Mutations in a minibinder against a bacterial methyltransferase FkbM domain-containing protein

Target sequence: MADDKFYAQFGEDKILYDIFKNMQHGICVEVGGYDGVTGSNTYFFEKLGWQCLVIEPMPEYCKKIRAVRNCDVAEIAASDTKGEVVFHVAEGVETLSTIEEDTKHFERINKEGGTGINKIQVKTDLLTNILLERGIDRVDFLTLDVEWHELRALKGLSLDRIQIRLLIVEDASFGRDRGVKNFLKDHSYVRFKRTGCNDWYTKKDDPLVTWWSVIATEVPIFLYVVKQKIKPFVPRWLKRS

Starting minibinder sequence: MSEYLEELKNDPALLKAFKEYFKFVVKKSKSPKAAKYAKIDFSGLSAEELVKLFKDYYDDYYSD

Computed backbone of the complex, before any changes:
């Protein structure tokens, strides 16, 4: 049966399916595609007949995605600038803390005898441009998992030109970095759910948002952040309680 | 009674965290509507009282 498997890291596609199950054909965008299957928020919806776009800068991953997916694939990094950058790719791309982004305009990086870290040249563009050149100005959900570059990608997205109902953004800081939250709040998006490390945002007047869904999300995040700031160093202020 | 209210009633640490969160967002708010909440002592409030108060704050803050 076509609906027997969900792919998302923390069940996000199942939750999205419950939200959108009365919609026969939607539009979804996945920024950060990896292999196109593992942890995919959009593959389930592609199999339902939705229009999907996967945005993935790494040529090797784009090749894997195109081998198994039938959706559009943009081989490009979503950024706040259009251009080219150099990615430093360590063995096992999932450990992206060793990846550096270099904004120099580039020759192909073809260094031999290096540190075991490969450098590749990657195109960048604004999400707005990537979407509009494909005729997309309305998105039912967009997921963003680009390894600490989520805010930069969002700065390239004009939320007054592209209508997006749901944004799901990875936060590897688990709330310690408030940049994405503050940016989206300035555009009337509120965080109303967290699944694992993924934060869910929608317009503040969306039926999915209730005052208790907001506090049921925000309070545990706040508590986690407070505990992390004091956890490795138990200060003397505990003696005053 | 919402499911969240029942969690607050049965989890004192969660209730305390909610009070601290509420103080934090009121303190950080630039809205003149938030000022009336900055004077409130949350320490004696029940879960029911806190939830009602937060709903009033939410309506003031998120109503545009």
């Amino acid at each position: 049966m076509a609906d027997d498997k969900f792919y998302a890291q923390f069940g996000e596609d199942k939750i999205l399916y419950d939200i959108f199950k009365n919609m026969q054909h939607g539009i979804c965008v996945e920024v950060g595609g990896y292999d196109g299957v593992t942890g995919s928020n959009t593959y389930f919806f592609e199999k339902l007949g939705w229009q999907c776009l996967v945005i993935e800068p790494m040529p090797e991953y784009c090749k894997k995605i195109r081998a198994v997916r039938n959706c559009d694939v943009a081989e490009i990094a979503a950024s706040d600038t259009k251009g080219e950058v150099v990615f430093h790719v360590a063995e096992g791309v999932e450990t992206l803390s060793t990846i550096e982004e270099d904004t120099k305009h580039f020759e192909r990086i073809n260094k031999e005898g290096g540190t075991g870290i490969n450098k590749i040249q990657v195109k960048t563009d604004l999400l707005t441009n990537i979407l509009l050149e494909r005729g997309i100005d309305r998105v039912d959900f967009l997921t963003l998992d680009v390894e600490w570059h989520e805010l930069r990608a969002l700065k390239g997205l004009s939320l007054d030109r592209i209508q997006i109902r749901l944004l799901i953004v990875e936060d590897a800081s688990f709330g310690r970095d408030r940049g994405v939250k503050n940016f989206l709040k300035d555009h009337s998006y509120v965080r109303f759910k967290r699944t694992g490390c993924n934060d869910w945002y929608t317009k503040k007047d969306d039926p999915l948002v209730t005052w208790w869904s907001v506090i049921a999300t925000e309070v545990p995040i706040f508590l986690y952040v407070v505990k992390q700031k004091i956890k490795p160093f138990v200060p003397r202020w505990l003696k005053r309680s | 009674m919402s499911e969240y209210l029942e969690e607050l009633k049965n989890d004192p640490a969660l209730l305390k965290a909610f009070k601290e969160y509420f103080k934090f967002v009121v303190k950080k708010s630039k809205s003149p509507k938030a000022a009336k909440y900055a004077k409130i002592d949350f320490s004696g409030l029940s879960a029911e009282e806190l939830v009602k108060l937060f709903k009033d704050y939410y309506d003031d803050y998120y109503s545009d």

All structures and binding effects described here were predicted by computation, and none was measured.

(1) D64A was expected to leave affinity about the same. At the binder's C-terminus, D64 had formed a salt bridge with K204 in a target loop, whereas alanine made no lasting contact. The bridge apparently contributed little, as is common for charge pairs at flexible chain ends. The starting design remained the current lead.

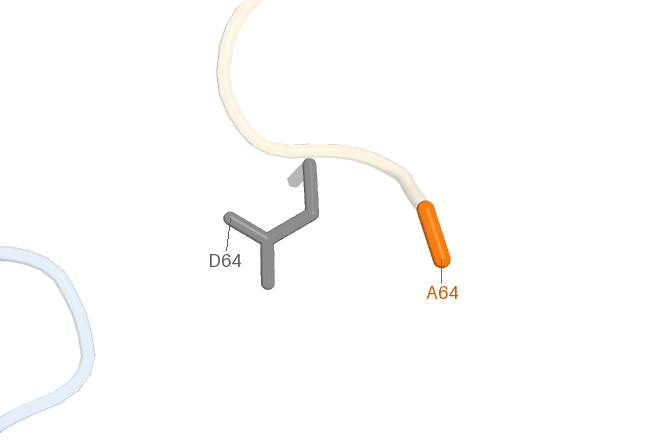
D64A, with the old binder laid onto the new pose and no target residue near enough to draw; close-ups show old side chains in gray, new ones in orange and target residues in blue. Only one of the repeated predictions is pictured each time, with dashes for its possible hydrogen bonds; some don't hold up in repeat predictions, and the text doesn't count them.

(2) Y62K was expected to enhance affinity greatly. In binder helix 4, tyrosine had rested against target V190; lysine lay instead against D205, an acidic loop residue that may suit its positive charge. Binder Y61 exchanged its packing on target K185 for a backbone hydrogen bond to K204, while binder F54 and Y58 reached target W211 and V209, respectively. The benefit probably reflected this wider reseating of the helix. The variant became the current lead.

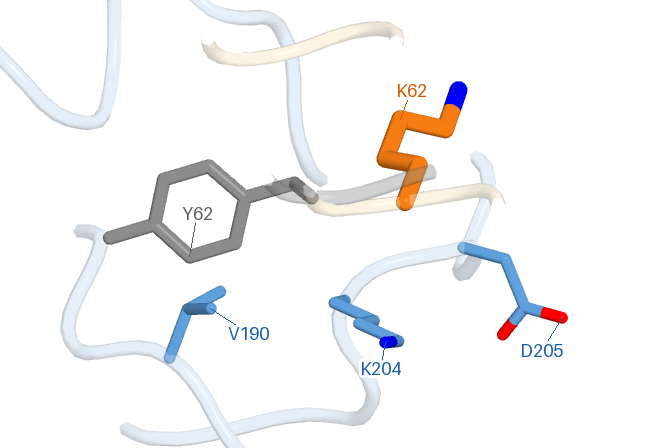
Y62K beside target V190, K204 and D205.

(3) For L14D + F18R + F54L, a large reduction in affinity was expected. Binder L14 and F18 in helix 2, with F54 in helix 4, had together covered target W211, I215 and V219. The variant could not be placed reliably on the target. Putting charges against this nonpolar surface was a plausible cause, although the loss of the ring at position 54 could also have mattered.

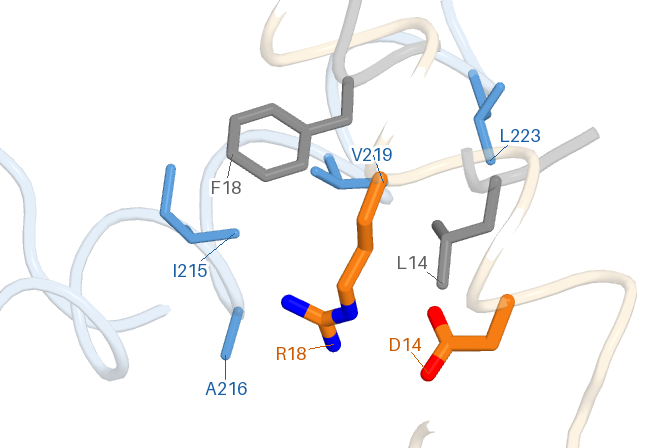
F18R and L14D with target I215, A216, V219 and L223.

(4) Y4M + K55P + Y61M was also expected to reduce affinity sharply. In the current lead, Y4 of helix 1 lay on target W212 and A216, K55 on W211, and Y61 on V190 and K204. No dependable complex was predicted for the variant. Proline may have disrupted helix 4, but its effect could not be separated from the removal of the aromatic rings.

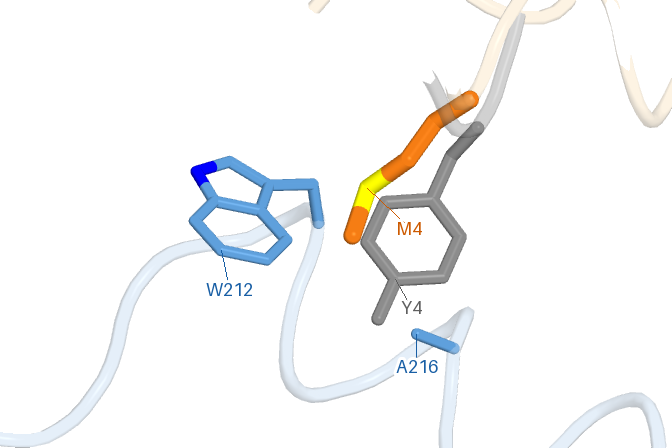
Y4M near target W212 and A216, with the variant laid onto the earlier design's pose.

(5) With F18Y + K55F, affinity was expected to fall steeply. The binder adopted a different pose: Y18 retained target I215 and V219 and added F222, but position 55 left W211 for L223, V226, K227 and I230. These new hydrophobic contacts evidently did not compensate for the original arrangement, and neither mutation could be blamed individually.

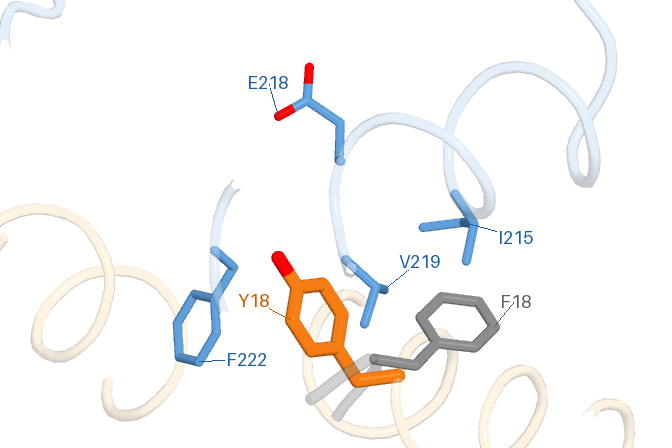
F18Y among target I215, E218, V219 and F222.

(6) Y21H was expected to reduce affinity. Histidine at this helix 2 position touched the same target residues as tyrosine, namely E218, V219 and F222. The smaller, more polar ring probably covered them less effectively, so tyrosine was retained.

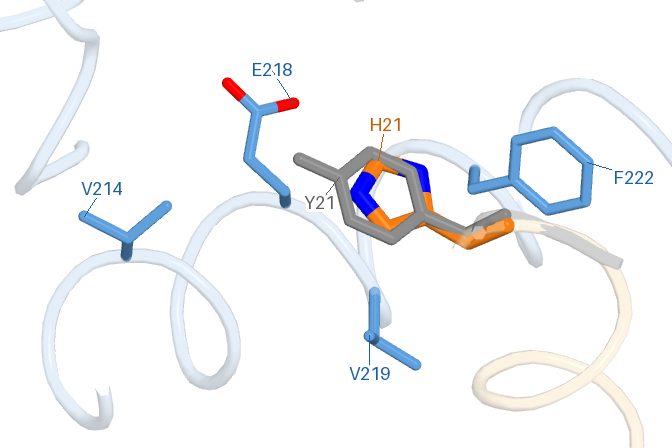
Y21H facing target V214, E218, V219 and F222.

(7) The pair L14Y + Y21F was expected to reduce affinity substantially. Binder position 14 still met target V219, and position 21 still met E218, V219 and F222, so the contacts did not explain the result. A hydroxyl added in nonpolar surroundings at position 14, or one removed near the target's glutamate at position 21, might have been responsible.

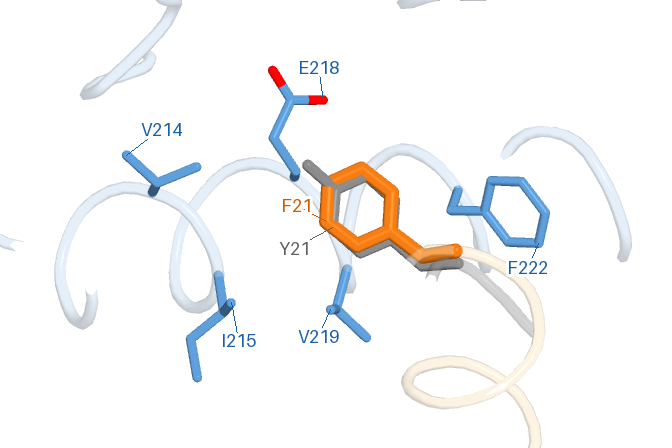
Y21F with target V214, I215, E218, V219 and F222.

(8) Reduced affinity was expected from K30L + F54Y. Leucine abolished the salt bridge between K30, in a binder loop, and target D186, while Y54 preserved the packing of phenylalanine on target W211 and I215. The missing bridge was the more visible change, but the trial did not isolate it. Neither mutation was taken forward here.

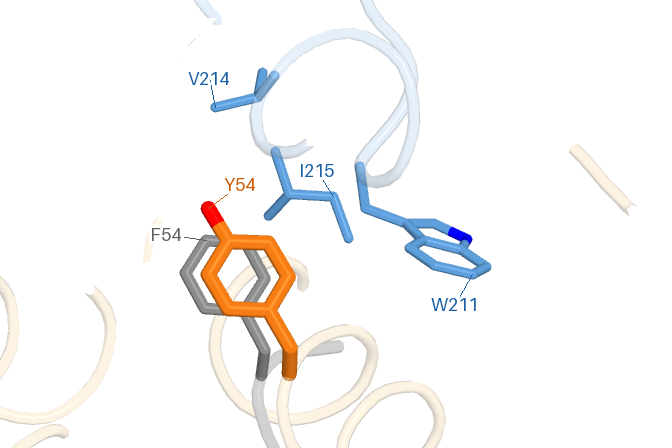
F54Y against target W211, V214 and I215.

(9) F18L + Y21F + D64E was expected to reduce affinity severely, and the model found no convincing way to dock it. Binder F18 had covered target I215 and V219, and Y21 had lain on E218, V219 and F222. Since D64 only grazed target K204 in the current lead, the changes to the helix 2 aromatics were the likelier cause.

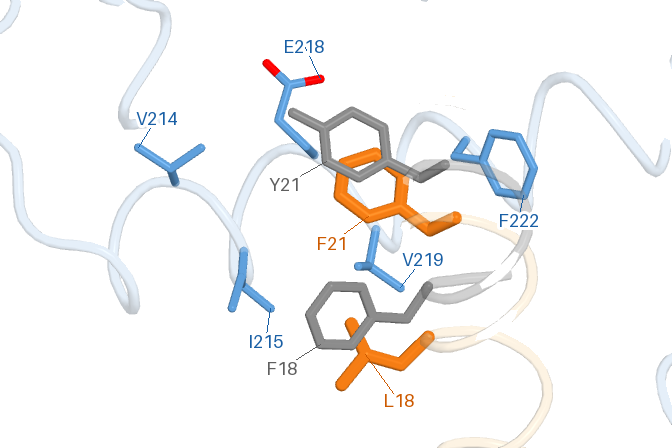
Y21F and F18L beside target V214, I215, E218, V219 and F222.

(10) On its own, K55Y was expected to bring a large reduction in affinity. The binder's lysine had lain against target W211, and with tyrosine the binding mode became uncertain. A flexible aliphatic chain may fit along this tryptophan where a bulky ring cannot, which would also agree with the displacement seen when phenylalanine occupied the position in trial 5.

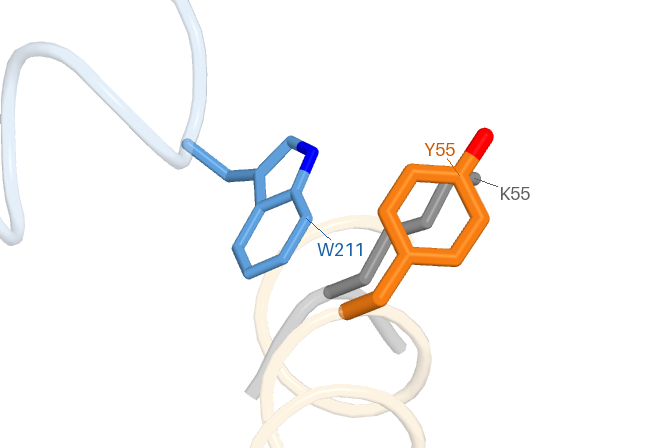
K55Y next to target W211.

(11) L14F + Y58F was expected to enhance affinity. Whereas L14 had reached only target V219, F14 also spanned W212, I215 and P220, suggesting fuller coverage of the hydrophobic surface. In helix 4, F58 gave up the tyrosine's hydrogen bond to the target K204 backbone but kept V209, W211 and V214 and added T210. Binder L8 and Y21 gained contact with target W212 and I215, respectively, and K62 hydrogen-bonded to the V209 backbone, although Y4 lost A216. Both mutations entered the current lead, their separate contributions unresolved.

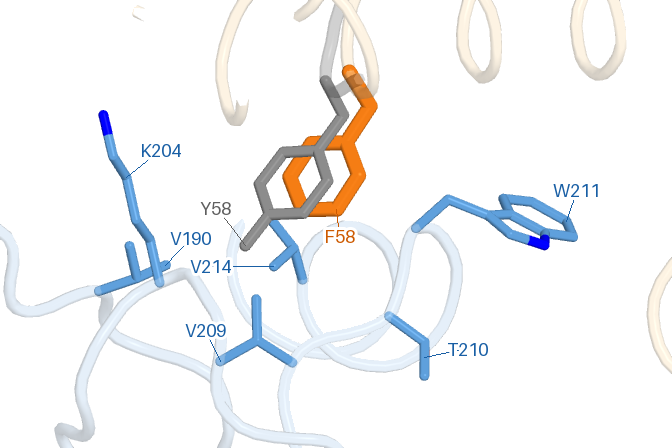
Y58F amid target V190, K204, V209, T210, W211 and V214.

(12) A17G + F54Y + Y61W was expected to enhance affinity further. In helix 2, A17 had touched target L223, whereas glycine merely brushed V219, F222 and L223. Y54 kept target W211 and I215. W61 extended beyond the tyrosine's contact with target V190 to K204 and V209, with a backbone hydrogen bond to K204, and binder K62 returned to D205. The broader indole was a plausible source of the gain, though it was not tested alone. All three mutations joined the current lead, showing that F54Y, rejected with K30L, could be accommodated in another combination.

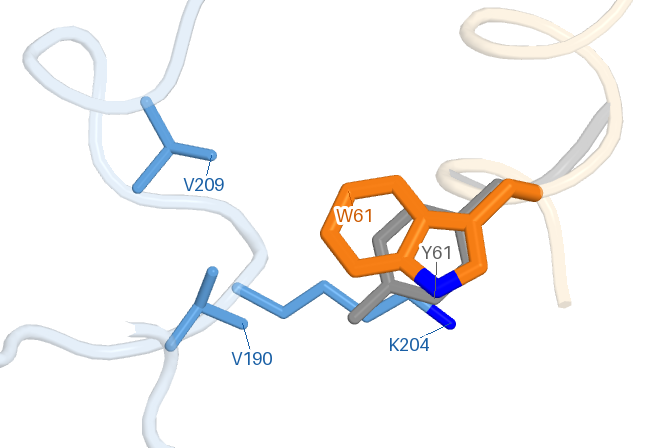
Y61W with target V190, K204 and V209, the old binder laid onto the new pose.

(13) Little change in affinity was expected for Y4P + A34L + A38G. Proline retained the tyrosine's contact with target W212 and added W211, while positions 34 and 38 in binder helix 3 had no persistent target partner before or after. Binder D11 lost its hydrogen bond to target W237, and E20 lost both its packing on F222 and its salt bridge with K227. These contacts were either dispensable or offset by other changes. The current lead was kept.

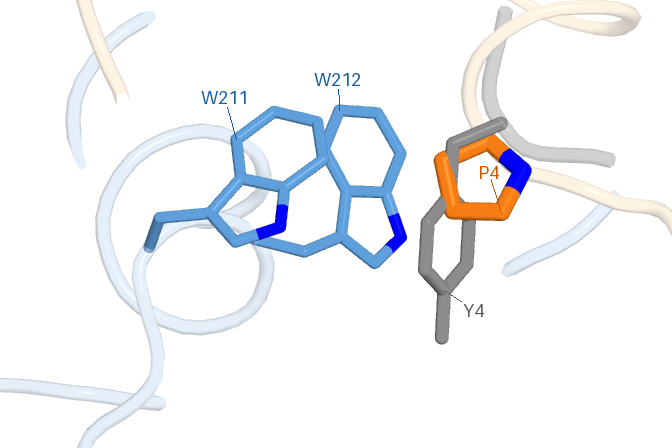
Y4P beside target W211 and W212.

(14) F14G + F24R + V51R was expected to reduce affinity drastically. F14 had covered target W212, I215, V219, P220 and P235, but glycine scarcely reached V219 and L223. R24 in helix 2 kept target F222 and R51 kept W211, yet both R24 and binder K28 now lay near the positively charged target R178. Binder Y4 and L8 also left W212, with Y4 shifting to I215, and E7 left W237. Lost hydrophobic packing and charge repulsion probably both contributed.

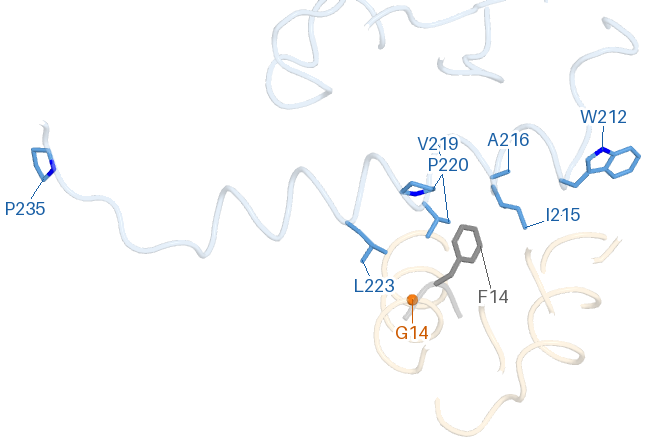
F14G facing target W212, I215, A216, V219, P220, L223 and P235.

(15) Affinity was expected to decline with K55E. Glutamate maintained contact with target W211 and even formed a hydrogen bond to it. Elsewhere, however, binder E7 and D11 lost target W237, and F14 lost P235. The new bond may have come at the cost of a less favorable overall fit, and lysine was retained.

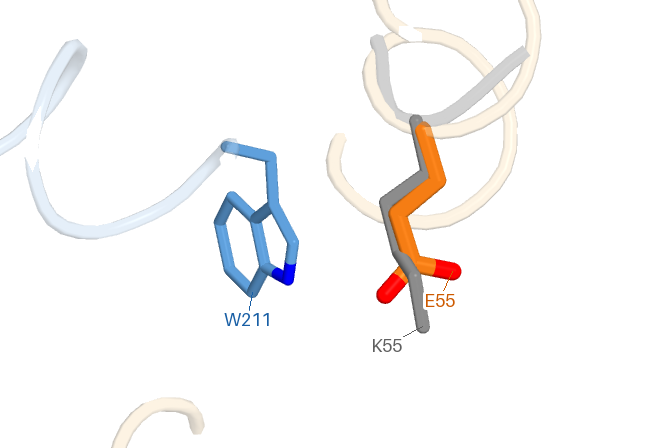
K55E alongside target W211.

(16) V51I was expected to have essentially no effect on affinity. Both valine and isoleucine at this helix 4 position rested on target W211, and the extra carbon found no new partner. The current lead was unchanged.

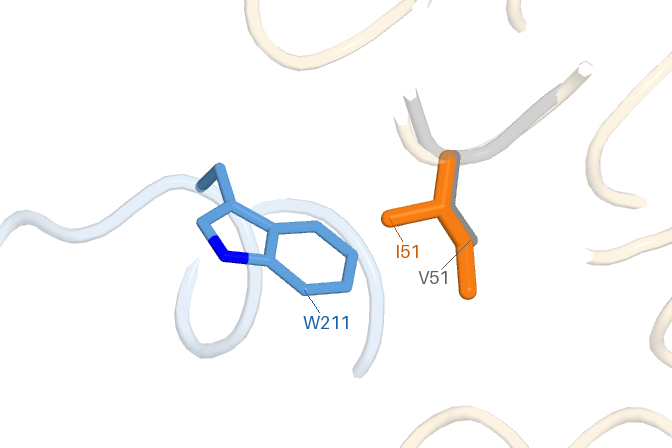
V51I against target W211.

The best design overall came from trial 12. It carried L14F + A17G + F54Y + Y58F + Y61W + Y62K, had a confidently modelled interface, and was expected to have much greater affinity than the starting design.

Final minibinder sequence: MSEYLEELKNDPAFLKGFKEYFKFVVKKSKSPKAAKYAKIDFSGLSAEELVKLYKDYFDDWKSD

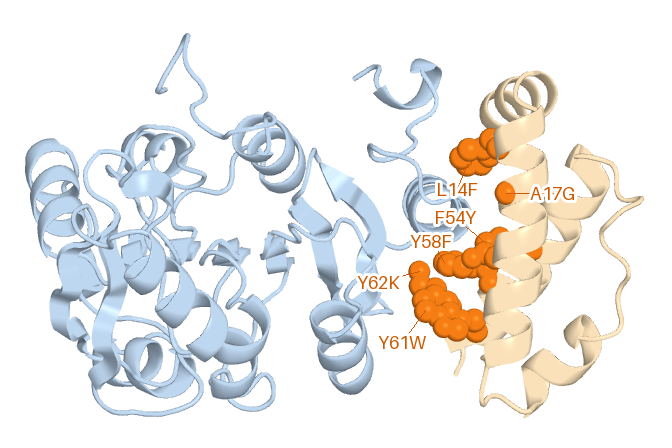
The whole final complex, with the target in pale blue, the binder in pale orange and the side chains that differ from the start as orange spheres.

The predictions favored broad nonpolar coverage of the target's helical surface from W211 to F222. On binder helix 2, this meant phenylalanine at positions 14 and 18 over target I215 and V219, and tyrosine at 21 beside E218 and F222. On helix 4, the favored designs placed aromatic rings at 54 and 58, lysine at 55, and valine or isoleucine at 51 around target W211. Near the end of that helix, they set tryptophan at 61 against target V190, K204 and V209, and lysine at 62 beside D205, the latter being the clearest gain from a single mutation.

The predictions disfavored histidine at binder position 21 and tyrosine or glutamate at 55. With less certainty, since the mutations came in groups, they also argued against charged or much smaller residues at 14 and 18, proline or phenylalanine at 55, positive charge near target R178, and removal of the binder's K30 salt bridge with D186. The terminal salt bridge with target K204 appeared dispensable.